The target is a cyclic nucleotide-binding domain-containing protein from Alphaproteobacteria.

Target sequence: MTLDDEIENLKRIPLFSAFEPAALQLLAFSLETRLLRANEVLFRCGEESDGGFVLILGSVGLLTNGEKNVSHVVRPWALIGEMALVAPSRRPVTARAVEPSTVLKITRSFFHQLLEQHPGTAAQVHEFFRKRLMNFARHAASGLAGA

Starting minibinder sequence: MTYLEKLLSREELRRVIRGMIKEIARLTGYEDILTEEKLDRLVRESADFIRSYARENEGKTKDIFQFIELFGVLWTYIWLMLRELAKEAEEEEQ

This is the structural model for those sequences.
């Protein structure tokens, strides 16, 4: 996979879709690859986080209820641990590779440095998370009628 | 007036928090423990928590990073409270 291909695929991820070209190029160049075997744990519920991951090959299951149930299977190209990029947090679920997988690690410290160096991209990231907050408000209002 | 108060009214904050609780519960598999009473209580407690946090930390960072920090702190608080509710539900069944 070329760097240009990686950049185009990263744009498919909503958070990164509004990145300025220079910021996206730096992100793509700087990410560290990690290989996962089938059933290898990426992180466990309750662990302190230091960042997020982009799944680029394979698949990762998100496990709930003491690791008994797979609630969701993440497929390439997707961001795992989006909140961990922006703030210290504990992992809400266990993440485990379903099959041999490849992820790119993004540390929170690198992500913050990237935003500090690229104010236009920082503004877009701020707007992205602001819209997510407003989505929660709309979702709560529409969901009150359901059971 | 804190950054948080400028961003969201009290009513808007509570609606946002309610939505966040439902999403985190869905992701963690704790939807079944959320009665309407528990949900309403958690919304109120989370709103009080984050408003106090915002006041205590006002002016320490630029607005954009302050927003990012508050959102992450609120999300973490909700996650911890849902885990506590889940523990209580298991103990009550025993």
């Amino acid at each position: 996979m070329t760097l240009d291909d990686e950049i185009e695929n990263l744009k498919r991820i909503p958070l990164f879709s509004a990145f300025e070209p220079a910021a996206l190029q730096l992100l793509a160049f700087s990410l560290e690859t990690r290989l996962l075997r089938a059933n290898e744990v990426l992180f466990r519920c309750g662990e302190e986080s230091d960042g997020g991951f982009v799944l680029i090959l394979g698949s990762v299951g998100l496990l709930t209820n003491g690791e008994k149930n797979v609630s969701h299977v993440v497929r390439p190209w997707a961001l795992i641990g989006e909140m961990a990029l922006v703030a210290p947090s504990r992992r809400p679920v266990t993440a485990r590779a379903v099959e041999p997988s490849t992820v790119l690690k993004i540390t929170r410290s690198f992500f913050h440095q990237l935003l500090e160096q690229h104010p236009g991209t920082a503004a877009q990231v701020h707007e992205f998370f602001r819209k997510r907050l407003m989505n929660f408000a709309r979702h709560a209002a529409s969901g009150l009628a359901g059971a | 007036m804190t950054y948080l108060e400028k961003l969201l009214s009290r009513e808007e904050l509570r609606r946002v928090i309610r939505g966040m609780i439902k999403e985190i519960a869905r992701l963690t598999g704790y939807e079944d423990i959320l009665t309407e009473e528990k949900l309403d209580r958690l919304v109120r407690e989370s709103a009080d928590f984050i408003r106090s946090y915002a006041r205590e930390n006002e002016g320490k960072t630029k607005d954009i990073f302050q927003f990012i920090e508050l959102f992450g702190v609120l999300w973490t608080y909700i996650w911890l409270m849902l885990r506590e509710l889940a523990k209580e539900a298991e103990e009550e069944e025993q």

Every structure and every effect on binding described here was computed, not measured.

The first design made the substitution Thr76Asn in the binder's fourth helix, where threonine hydrogen-bonded to the backbone of the target's Pro88. It was predicted to strengthen binding and became the incumbent. Asparagine lay against Ser89 and bonded to the backbone of Arg90, so its longer reach may have suited this target loop.

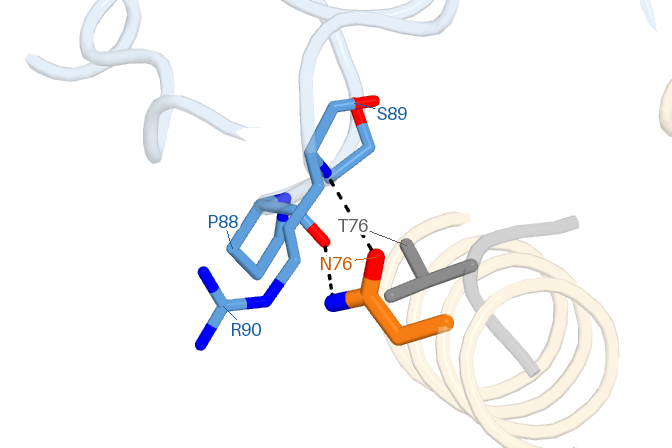
Thr76Asn beside the target's Pro88, Ser89 and Arg90, with the old side chain gray, the new one orange and target residues blue. Dashes in these pictures mark polar contacts in a single prediction; a bond that most other predictions lack is treated as absent in the text.

Trp79Phe, a turn along that helix, replaced a ring resting on the target's Gly46 and Arg90. This was expected to enhance affinity and was kept. Phenylalanine held both contacts and added Cys45, while the binder's Leu80 reached Arg90. The smaller ring probably nestled more easily between these loops.

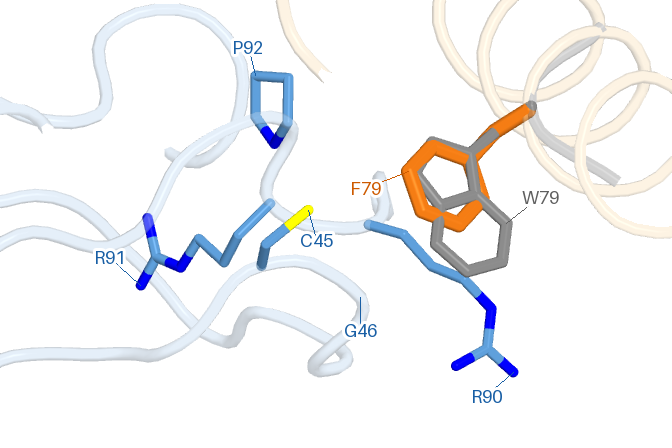
Trp79Phe with the target's Cys45, Gly46 and Arg90 to Pro92.

Leu27Tyr changed a second-helix residue that touched the target's Pro92 and Val93 and shared a backbone hydrogen bond with its Asn65. The model found this design less likely to bind, and the incumbent stayed. Tyrosine retained only Val93, and the binder's Thr28 lost a backbone bond to the target's Gly66, perhaps because the bulkier ring disturbed the local fit.

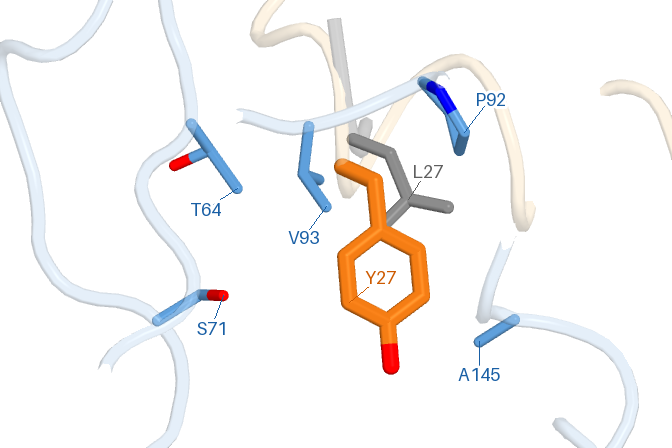
Leu27Tyr near the target's Thr64, Pro92 and Val93.

Glu69Ile altered a fourth-helix position with no lasting hold on the target. It was predicted to be harmless but no help, and was not adopted. Isoleucine found no steady partner either, although nearby contacts shuffled.

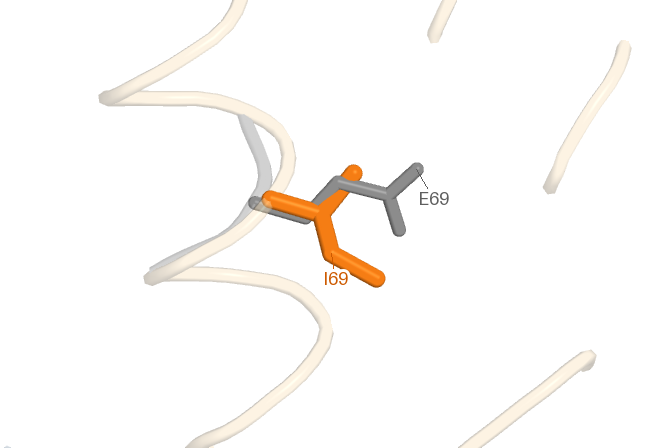
Glu69Ile, with no target residue near enough to draw.

In Trp75Val, the outgoing fourth-helix tryptophan leaned on the target's Pro92 and hydrogen-bonded to the backbone of Arg90. Predicted binding weakened sharply, so tryptophan remained. Valine touched only the target's Met83, the binder shifted, and its Arg15 and Leu27 lost contacts. A small side chain without a hydrogen-bond donor apparently could not anchor the helix here.

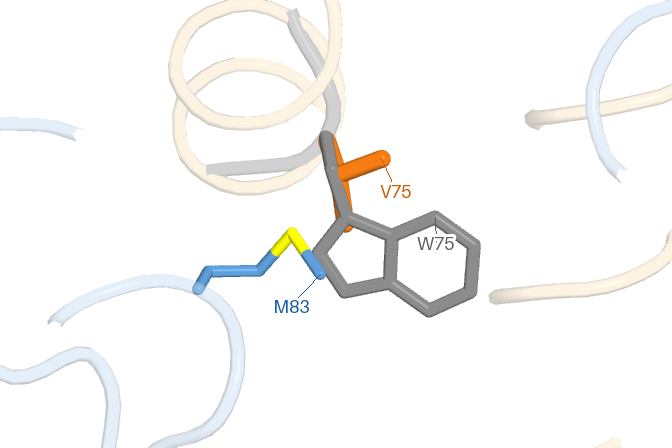
Trp75Val by the target's Met83, with the old binder laid onto the new pose.

Leu27Tyr/Glu69Ile/Phe71Tyr combined two earlier substitutions with one in the fourth helix, where phenylalanine sat against the target's Met83, Leu133 and Phe136. The trio was expected to enhance affinity and took over as the incumbent. Tyr71 kept those partners and added Phe129 and Arg132. Tyr27 now met the target's Leu62 and Val93, and Ile69 grazed Val86, Ala87 and His112. Since the other two had not helped singly, Tyr71 was the likeliest contributor, though this design did not isolate it.

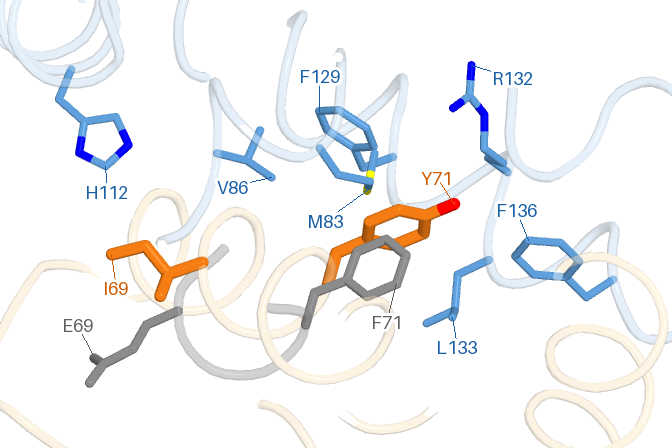
Phe71Tyr and Glu69Ile among the target's Met83, Val86, His112, Phe129, Arg132, Leu133 and Phe136.

Ile24Val trimmed a second-helix side chain that had no regular contact with the target. The substitution was predicted to be helpful and was carried forward. Valine made no such contact either, leaving the gain unexplained by the interface.

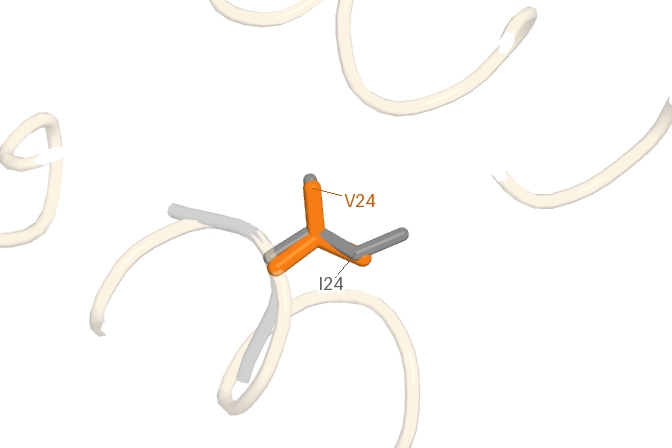
Ile24Val, with no target residue within drawing range.

Tyr30Ser removed a ring in a binder loop that rested on the target's Asn65. This was predicted to diminish binding and was dropped. Serine had no steady partner, presumably being too short to cover the same surface.

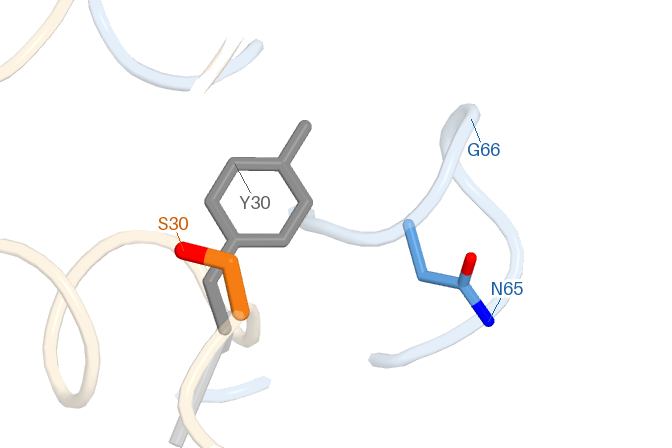
Tyr30Ser next to the target's Asn65 and Gly66.

Glu93Ala came near the binder's C-terminus, where glutamate did not engage the target. Expected affinity was essentially unchanged, and the incumbent stood. Alanine was equally uninvolved, and a contact lost elsewhere, between the binder's Leu7 and the target's Met134, seemed to matter little.

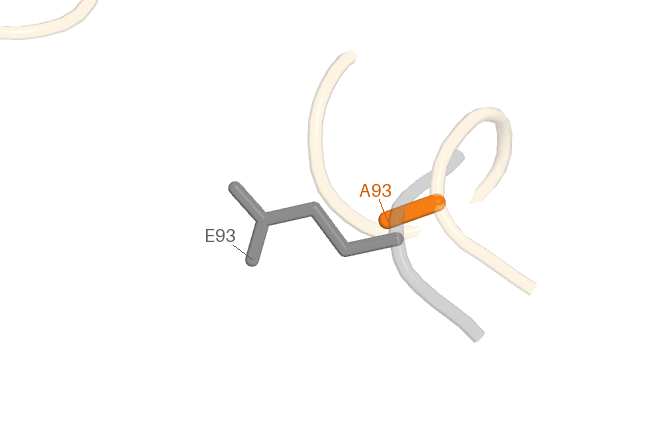
Glu93Ala, with no target residue close enough to show.

Glu5Asp shortened a first-helix side chain that likewise lacked a steady target partner. It was expected to reduce affinity and was discarded. The contacts offered no explanation, though aspartate generally favors helices less than glutamate does.

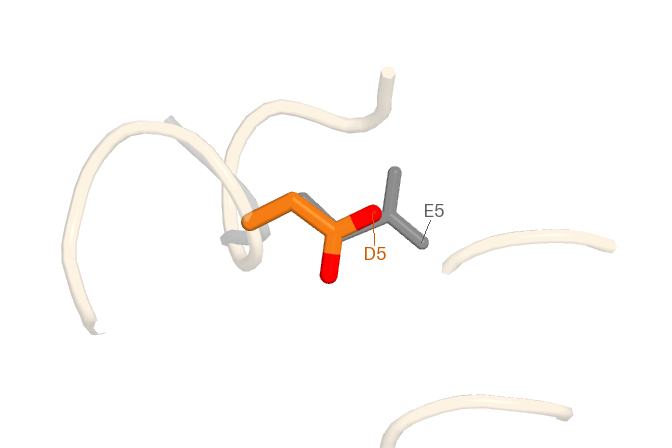
Glu5Asp, with no target residue drawn nearby.

Tyr71Phe took the hydroxyl off the binder ring lying against the target's Met83, Phe129, Arg132 and Leu133. By the model, the result was far less likely to bind, and tyrosine stayed. Phenylalanine kept all those partners and also touched Phe136, so the ring's contacts did not account for the drop. This reversal did isolate the hydroxyl as important, possibly because a polar tip suits the neighborhood of Arg132, though no hydrogen bond was evident.

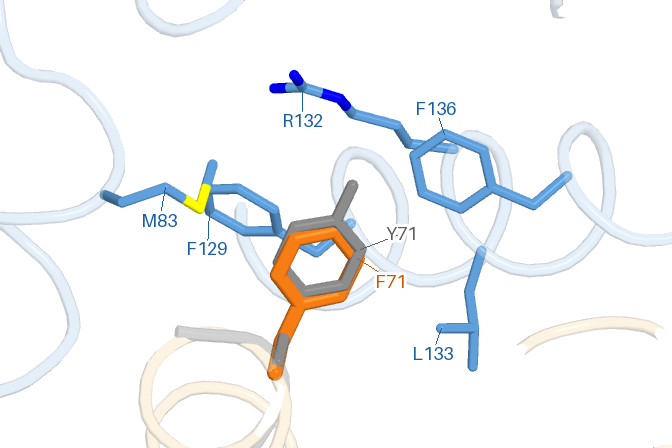
Tyr71Phe amid the target's Met83, Phe129, Arg132, Leu133 and Phe136.

Tyr3Leu/Arg83Glu changed both a first-helix tyrosine that hydrogen-bonded to the target's His126 and a fourth-helix arginine that brushed its Gly46. The pair was predicted to be very harmful and was set aside. Leu3 had no steady contact, Glu83 only skimmed the target's Cys45, and the binder's Leu80 came away from Arg90. Losing the hydrogen bond was a plausible cause, but the two effects could not be separated.

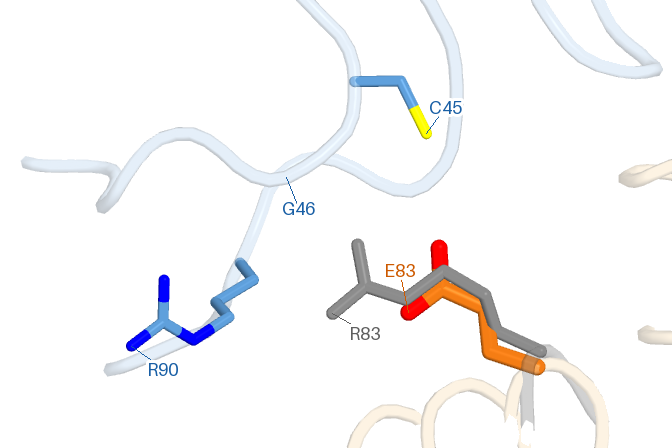
Arg83Glu near the target's Cys45, Gly46 and Arg90.

Phe65Lys/Glu92Ala made two fourth-helix substitutions. The phenylalanine had touched the target's Leu115, Glu116 and Ala122, while the glutamate had no fixed partner. Together they were predicted to boost binding, giving a new incumbent. Lys65 lay along the target's His112 and formed a salt bridge with Glu116, and Ala92 remained free of the target. Pairing opposite charges was the likelier source of the gain, although lysine was not tested alone.

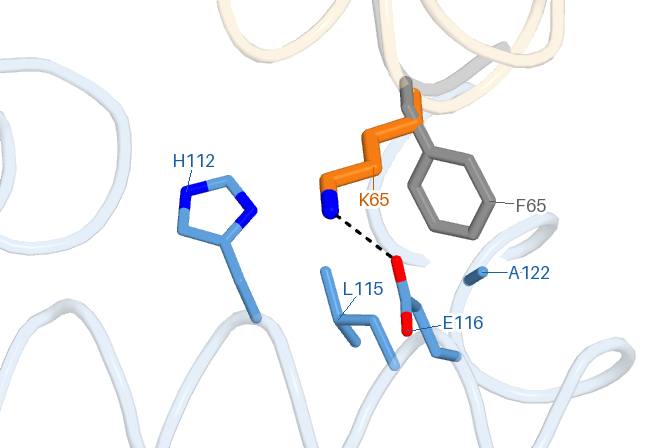
Phe65Lys with the target's His112, Leu115, Glu116 and Ala122.

Leu80Met swapped a fourth-helix leucine that rested against the target's Arg90. Predicted binding held about level, so leucine was retained. Methionine made the same contact, suggesting that either nonpolar side chain could serve.

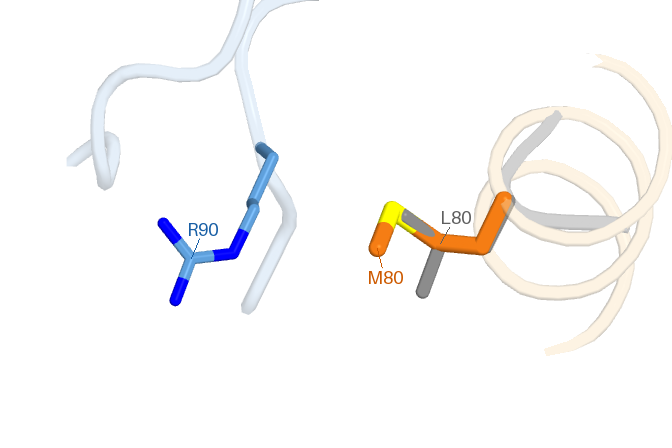
Leu80Met beside the target's Arg90.

Leu34Val/Asn76Asp altered a binder loop leucine with no consistent target contact, along with the asparagine that touched the target's Ser89 and bonded to the backbone of Arg90. This design was expected to reduce affinity greatly and was not kept. Val34 reached the target's Leu144 and Asp76 preserved both interactions, but the binder's Phe79 lost Arg90 and its Tyr3 stopped resting on His126. A charge held against the target loop may have been costly, or valine may have unsettled the binder.

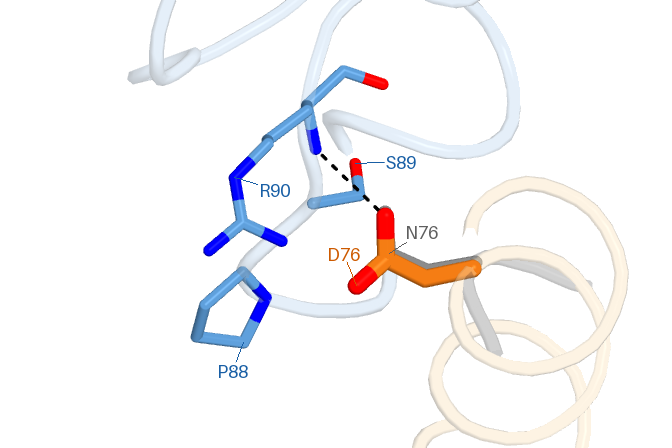
Asn76Asp alongside the target's Pro88, Ser89 and Arg90.

Glu23Thr/Lys65Glu replaced a second-helix glutamate lying on the target's Phe136 and the lysine that engaged its His112 and Glu116. The combination was predicted to weaken binding severely, leaving the incumbent in place. Thr23 still met Phe136, whereas Glu65 had no salt bridge and hardly reached His112. Repulsion from the target's Glu116 was the probable reason, though the threonine could have contributed.

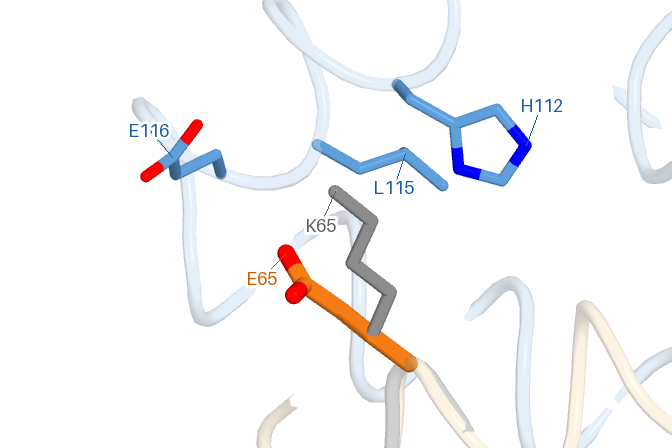
Lys65Glu facing the target's His112, Leu115 and Glu116.

The best design overall carried Ile24Val/Leu27Tyr/Phe65Lys/Glu69Ile/Phe71Tyr/Asn at 76/Trp79Phe/Glu92Ala, the asparagine coming from the initial Thr76Asn. Its interface was confidently modelled, and it was predicted to bind far more strongly than the starting minibinder.

Final sequence: MTYLEKLLSREELRRVIRGMIKEVARYTGYEDILTEEKLDRLVRESADFIRSYARENEGKTKDIKQFIILYGVLWNYIFLMLRELAKEAEEAEQ

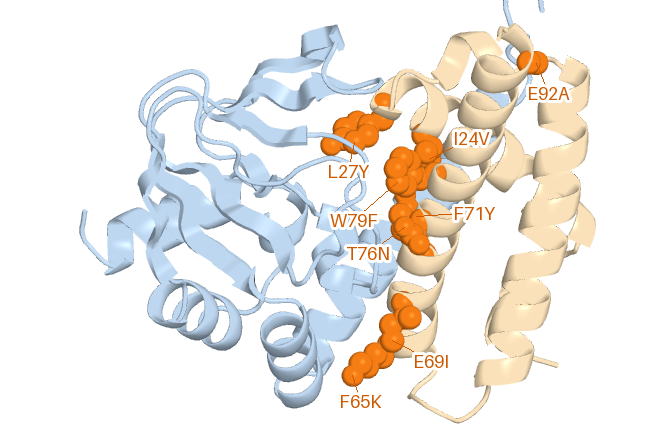
The final complex, with the target pale blue, the binder pale orange and side chains that differ from the start as orange spheres.

For this target, the predictions favor a binder whose fourth helix carries most of the interface. The target's helical surface around Met83, His126, Phe129, Leu133 and Phe136 takes nonpolar side chains at binder positions 64, 67 and 68, with tyrosine clearly preferred to phenylalanine at 71. The target loop from Ser89 to Pro92 suits tryptophan at 75, asparagine at 76, phenylalanine at 79 and leucine or methionine at 80. At the edges, the model leans toward lysine at 65 opposite the target's Glu116, and tyrosines at 3 and 30.

The predictions argue against shrinking Trp75 or Tyr30 and, less certainly because they came in pairs, against acidic residues at binder positions 65, 76 and 83. Tyrosine at 27 appeared only in a favorable combination and was unfavorable alone. Positions away from the interface also deserve care, since the model preferred valine to isoleucine at 24 and glutamate to aspartate at 5.